Researcher: How can a small, acidic protein grip a site that mixes exposed backbone, hydrophobic patches and positively charged side chains? The target is a YgjP-like metallopeptidase domain-containing protein from Helicobacter pylori.

Target sequence: MHVHQKTSLKNRLKVLENYYRQVLREKIQTYINQYEKILNKSIQGFKIQKMKRIWGSCNIAKRALLFNLELAKAPSEGIEYVVVHELLHLKTRHHNEYLRDLLSLYLPNWQRAKASLKETYLERS

Starting minibinder: QSGDHILPAPDAEDESPQEVEFLKEFIDEVMDLAFADGEDEDVMSADETDRRFRAFVARKRAELGQ

Predicted structure:
């Protein structure tokens, strides 16, 4: 039964992904705990999904966040940047210049953190 | 009237405004599935997600660009 051998490899890959998901979840939760206090905002919850094209997403009405599992490969400062970026949408509905002003206030080196995400993305190939 | 916002990764930074709106709509769907299911695992693989997004965009363009 060839299916069992392929299933065993898939199971080992799932275990590794679940480990990365657990590590990432703990880092995200730590930043959420910190910045919820700083911003005086709270979320209903967040999920981690393996995706392409995005690092994170915020549904303001649900107060729900979504984070890319690929963030597990990023430096902590990059993960922090994504968390703060998504949480700030709960504080303001305007996302253009006001969001950047808030980023600069709460995370002064956010542009360096953003650059670390780009390096992480390029190293994947 | 969703207030959804996304933070694009580099492979989406050069997307047109229309493609960004399609991505927002699609990611809303992914988020809804992930929260509704209650499970901690991915609702689908990254490759399957990418295939579905590309199909989603093709459908939206056909609806608009006829």
């Amino acid at each position: 039964m060839h299916v069992h051998q392929k299933t065993s490899l898939k199971n080992r890959l799932k275990v590794l992904e679940n480990y990365y998901r657990q590590v990432l979840r703990e880092k995200i939760q730590t930043y959420i705990n910190q910045y919820e206090k700083i911003l005086n905002k709270s979320i209903q919850g967040f999920k981690i999904q393996k995706m392409k094209r995005i690092w994170g997403s915020c549904n303001i009405a649900k107060r729900a966040l979504l984070f890319n599992l690929e963030l597990a490969k990023a430096p902590s400062e990059g993960i922090e940047y994504v968390v703060v970026h998504e949480l700030l949408h709960l504080k303001t509905r305007h996302h253009n210049e006001y969001l950047r002003d808030l980023l600069s206030l709460y995370l002064p080196n956010w542009q360096r953190a953003k650059a670390s995400l780009k390096e992480t993305y390029l190293e994947r190939s | 009237q969703s207030g959804d916002h996304i933070l694009p990764a580099p492979d989406a930074e050069d997307e047109s405004p229309q493609e960004v709106e399609f991505l927002k709509e699609f990611i809303d769907e992914v988020m809804d599935l992930a929260f509704a299911d209650g499970e901690d695992e991915d609702v689908m693989s990254a490759d399957e997600t990418d295939r579905r997004f590309r199909a989603f965009v093709a459908r939206k363009r056909a609806e608009l660009g006829q």

Modeller: Every structure and binding outcome here is a computed prediction, with no experimental measurement behind it. Mutations always refer to the binder.

Researcher: Binder Q1 only grazes target R93. What does Q1L do?

Modeller: It is computed to be neutral. Leucine finds no lasting contact, so this terminus probably contributes little.

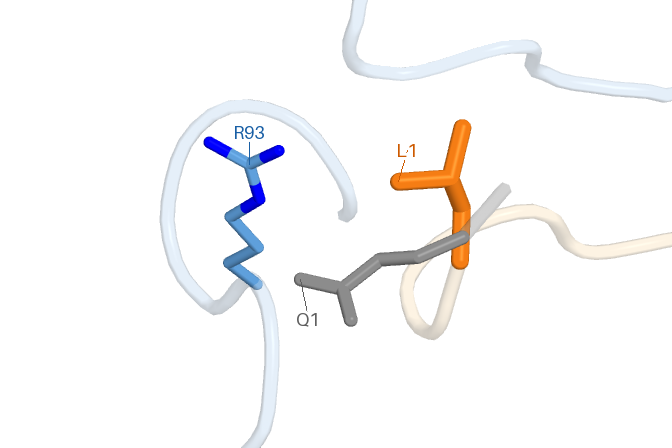
Q1L near target R93, with the old side chain gray, the new one orange and target residues blue. Only one of the repeated predictions is pictured each time, with dashes for its possible hydrogen bonds; some don't hold up in repeat predictions, and the text doesn't count them.

Researcher: In the binder's strand, L7 pairs its backbone with target W55 and G56 and rests against W55, Y81, V82 and H85. What about L7K?

Modeller: It is predicted to destabilize the complex severely. No reliable pose emerges, plausibly because burying a charge in this largely hydrophobic pocket is costly.

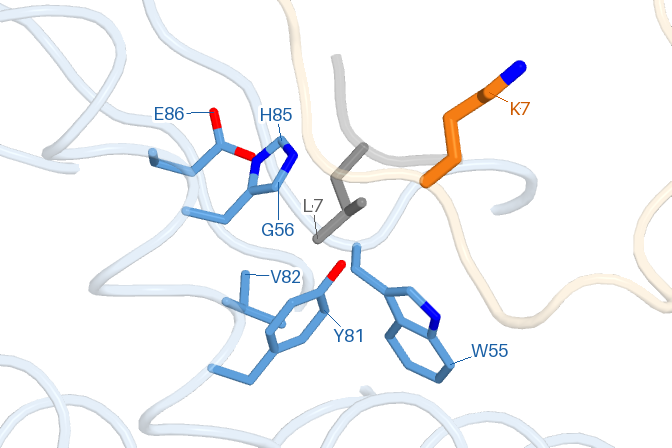
L7K laid onto the earlier pose, with target W55, G56, Y81, V82, H85 and E86.

Researcher: Binder loop residue A12 touches target R53. And A12M?

Modeller: The variant is level by the score. Methionine still touches R53, while binder A9 shifts contact from target W55 to Y121 and binder D11 loses a hydrogen bond. The extra bulk seems to bring no net benefit.

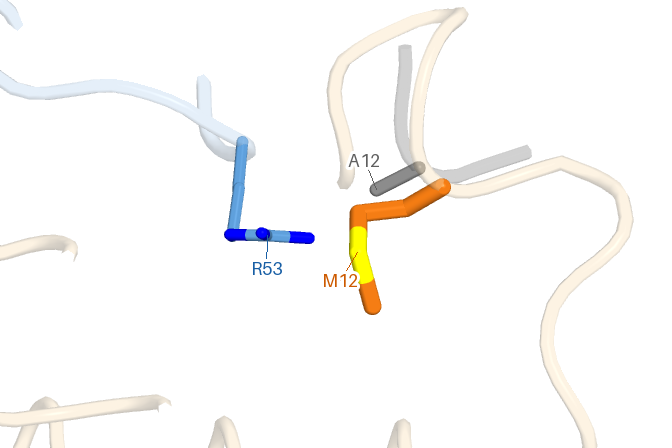
A12M beside target R53.

Researcher: Its neighbor D11 hydrogen-bonds to the backbone of target R53 and contacts R53 and Y121. How does D11W fare?

Modeller: It is expected to be a weaker binder. Tryptophan touches target K52, R53 and Y121 and bonds to K52's backbone instead. Binder A9 loses target I54 and W55, suggesting that the ring displaces the loop.

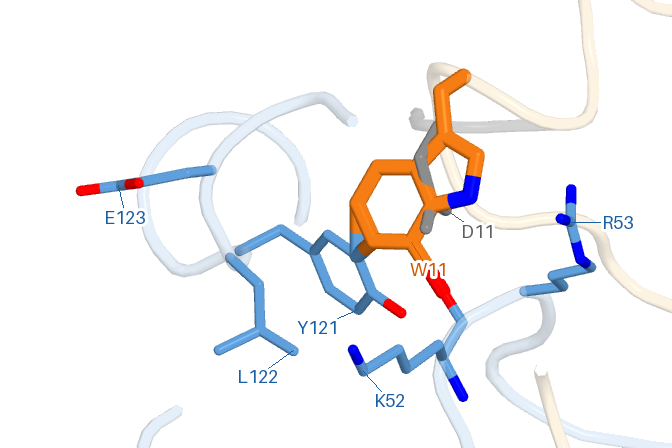
D11W with target K52, R53 and Y121.

Researcher: In the binder's second helix, R54 sits near the similarly charged target R53. What of R54K?

Modeller: Predicted stability is about the same. Lysine is also positive, so any repulsion presumably remains.

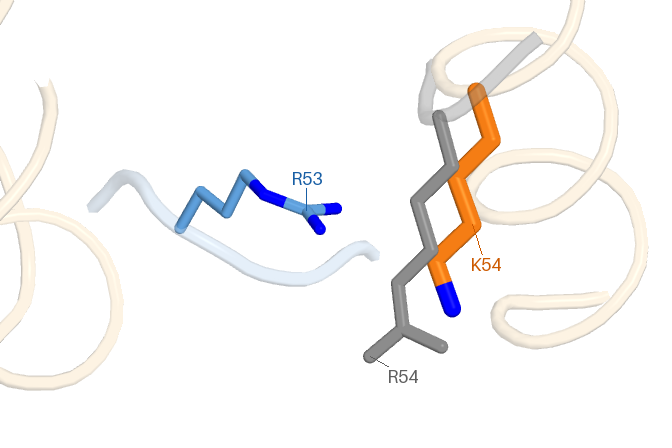
R54K near target R53.

Researcher: Binder strand residue I6 leans on target I54. What happens with I6V?

Modeller: This is computed to be neutral. Valine only brushes target I54, G56, S57 and E86, so close packing here may be dispensable.

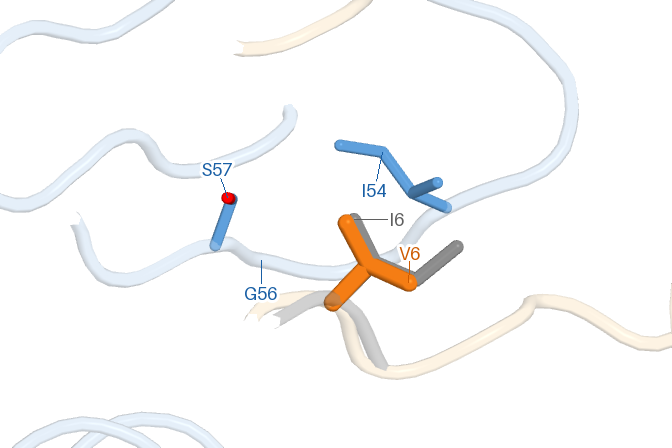
I6V with target I54, G56 and S57.

Researcher: D37, in the binder's first helix, has no persistent target contact. And D37Q?

Modeller: It is computed to be favorable and replaces the start as the best design so far. Glutamine has no steady partner either, though binder D4 gains contacts with target H89 and H95, and binder H5 with target C58. Local contacts do not explain the gain.

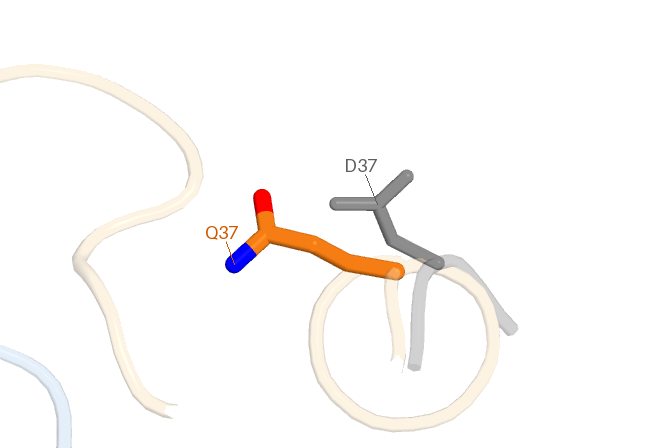
D37Q, with no target residue close enough to draw.

Researcher: In the binder's loops, E15 forms a salt bridge with target R53, and G38 skims target K47. Binder D42 pairs with target R21 and bonds to K50's backbone, near the like-charged E17. What about E15Y+G38E+D42H?

Modeller: It ties with the best design so far by the score and is not kept. Tyrosine packs against and hydrogen-bonds to R53, glutamate skims K47, and histidine meets target Q49. New contacts may offset the lost salt bridges.

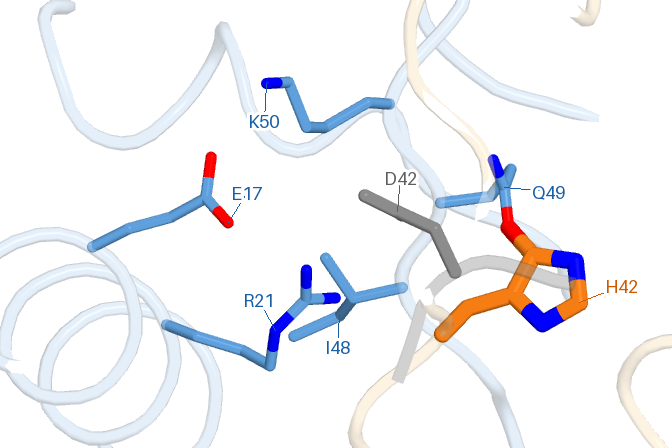
D42H with target E17, R21, I48, Q49 and K50.

Researcher: Binder S2, near the terminus, has no steady partner. Does S2Q matter?

Modeller: Expected binding is essentially unchanged. Glutamine likewise stays free of the target, which probably explains why.

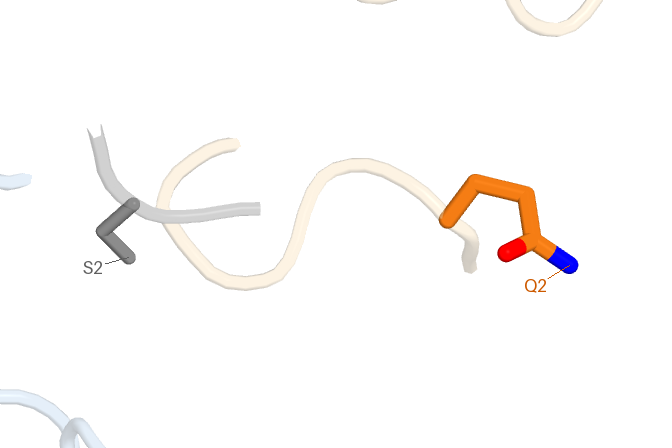
S2Q, with the old binder laid onto the new pose and no target residue near enough to draw.

Researcher: Binder D11 contacts target R53 and Y121. In the binder's helices, M31 lies against target S57, N59, A64, L65 and L66, and F53 against target R53. What does D11K+M31W+F53A do?

Modeller: It is far inferior by the score and has no dependable pose. Repulsion from R53, crowding by tryptophan or lost phenylalanine packing could each contribute.

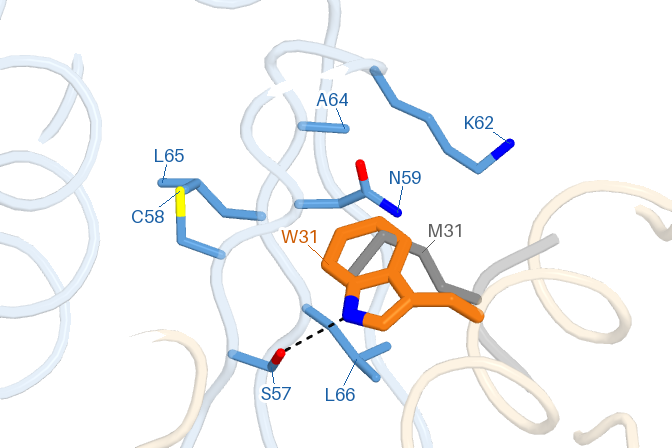
M31W with target S57, N59, A64, L65 and L66.

Researcher: Binder A9 pairs backbones with target R53 and touches I54 and W55. Binder F35 covers target G45, F46, K47 and A64, while binder D50 touches target K52 and pairs with R53. And A9G+F35D+D50P?

Modeller: This is computed to be strongly unfavorable, and the pose is uncertain. Glycine may loosen the loop, aspartate may lose packing and proline may break the second helix, but these effects cannot be separated.

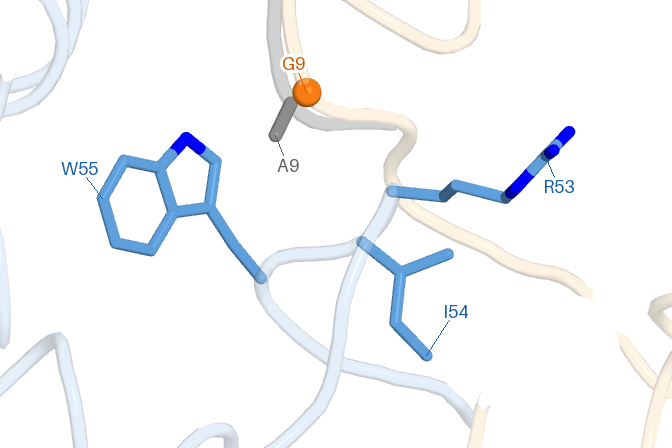
A9G with target R53, I54 and W55.

Researcher: Binder H5 pairs backbones with target C58, and binder loop residue D40 bonds to target R21 and forms a salt bridge with R25. What about H5Y+F35N+D40A, which also changes that phenylalanine?

Modeller: It is expected to be a much weaker binder and cannot be placed reliably. A crowded strand, lost aromatic packing or the missing salt bridge might be responsible.

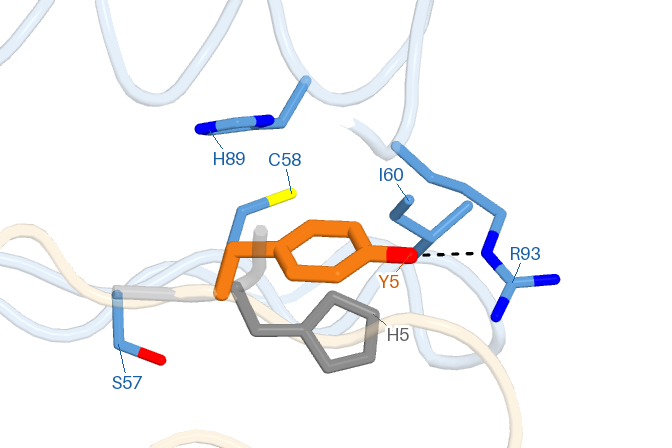
H5Y with target S57, C58, I60, H89 and R93.

Researcher: Binder F53 rests on target R53. What does F53L do alone?

Modeller: It is predicted to destabilize the complex. Leucine still touches R53, but binder D11 stops packing there, among other shifts. A flat aromatic ring may support the arginine better.

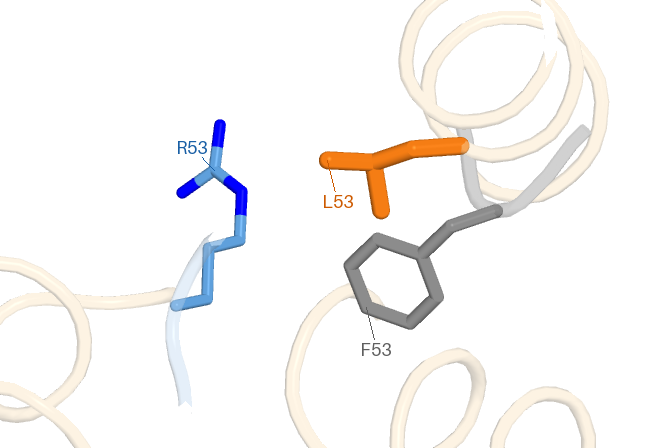
F53L beside target R53.

Researcher: And E15L, where the binder's glutamate forms a salt bridge with that arginine?

Modeller: It is superior by the score and joins D37Q in the best design so far. Leucine lies against target R53, and binder D11 gains a backbone hydrogen bond to that residue. Arginine has a hydrocarbon stem as well as a charge, so packing may be worth more than an exposed salt bridge here.

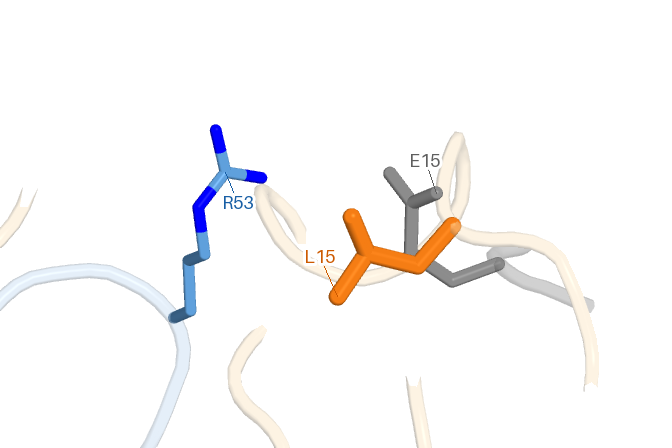
E15L beside target R53.

Researcher: Binder A12 also touches target R53. How does A12E fare?

Modeller: It is computed to be highly unfavorable. Glutamate hydrogen-bonds to target Y121, while binder L7 loses target Y81 and binder A9 loses target I54 and W55. Since methionine is tolerated, charge rather than size probably pulls the loop out of place.

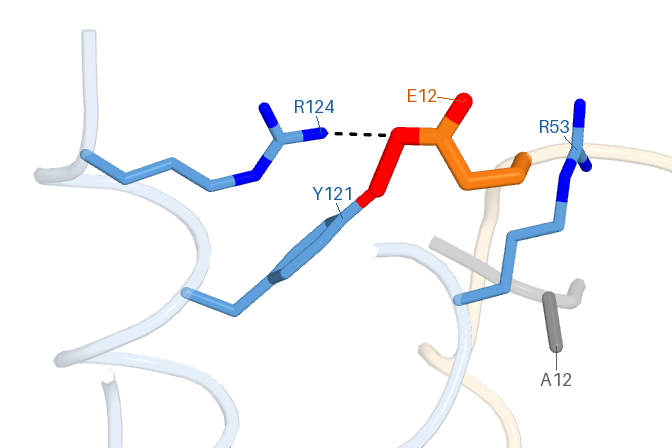
A12E with target R53, Y121 and R124, the old binder laid onto the new pose.

Researcher: Binder M31 spans target S57, N59, A64, L65 and L66. What about M31E?

Modeller: Predicted stability hardly changes, and methionine stays. Glutamate touches and hydrogen-bonds to N59, while binder V30 picks up target Q49 and L66, perhaps compensating for the lost packing.

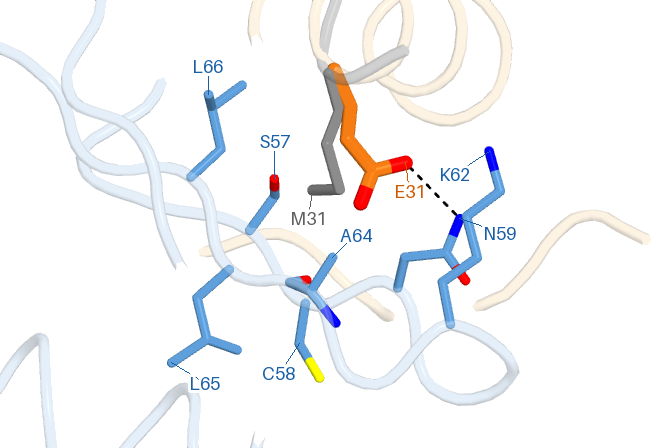
M31E with target S57, N59, A64, L65 and L66.

Researcher: Binder strand residue D4 now touches target H94, helix residue D32 forms a salt bridge with target K62, and loop residue M44 grazes target K50. And D4V+D32N+M44Y?

Modeller: The combination is predicted to stabilize the complex and becomes the best design so far. Valine sits against target N59, asparagine hydrogen-bonds to K62, and tyrosine only grazes K50. Binder H5 gains a hydrogen bond to target N96. The strand may sit better, but no single mutation can take the credit.

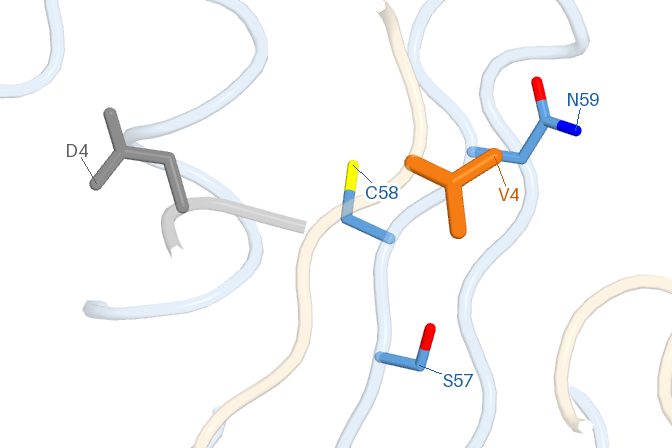
D4V with target S57, C58 and N59, the old binder laid onto the new pose.

Researcher: Binder F35 covers target G45, F46, K47 and A64, binder T49 brushes target K50, and binder R54 lies near target R53. What does F35Q+T49S+R54K do?

Modeller: It is about equal by the score and is not kept. Glutamine just reaches K47, serine brushes target K50 and M51, and lysine stays near R53. Two hydrogen bonds from a binder loop also disappear. The contacts do not explain this tolerance, but the ring at binder position 35 appears dispensable here.

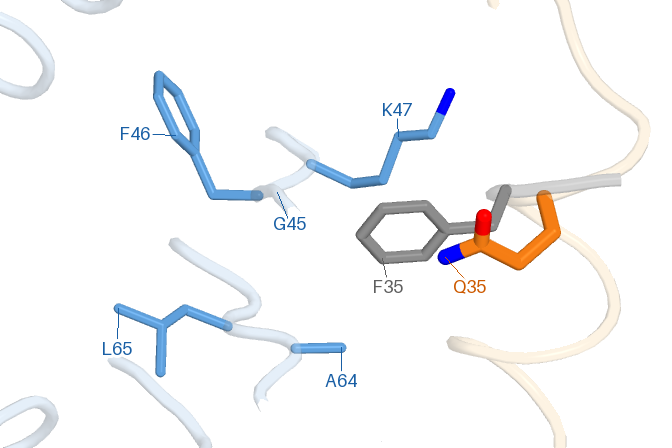
F35Q with target G45, F46, K47, A64 and L65.

Researcher: Which design is best overall, and what does this target want?

Modeller: The design carrying D4V+E15L+D32N+D37Q+M44Y is expected to be a much stronger binder than the start, with a confidently predicted interface.

Final sequence: QSGVHILPAPDAEDLSPQEVEFLKEFIDEVMNLAFAQGEDEDVYSADETDRRFRAFVARKRAELGQ

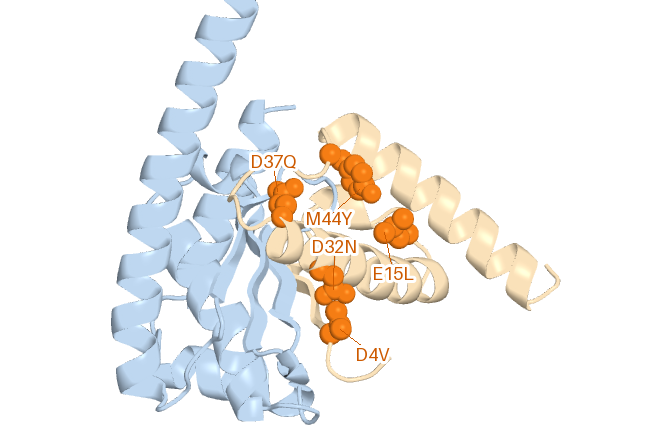
The final complex, with the target pale blue, the binder pale orange and side chains that differ from the start as orange spheres.

Modeller: The predictions favor backbone pairing from binder H5, L7 and A9 to the target stretch from R53 to C58, with leucine at position 7 filling the hydrophobic pocket. Around target R53, they favor an aromatic residue at binder position 53, leucine at 15, an uncharged residue at 12 and aspartate over tryptophan at 11. Binder D40, D42, D47 and D50 meet the target's positive charges, though none is changed alone. Glutamine is preferred at binder position 37, as are V4, N32 and Y44 as a group, while positions 31 and 35 can accept some polar replacements.

They argue against lysine at binder position 7, glutamate at 12, a bulky ring at 11 and removing the ring at 53. A nearby positive charge on the target is not enough reason to add an acid, especially where it could disturb the packing beside the paired strand.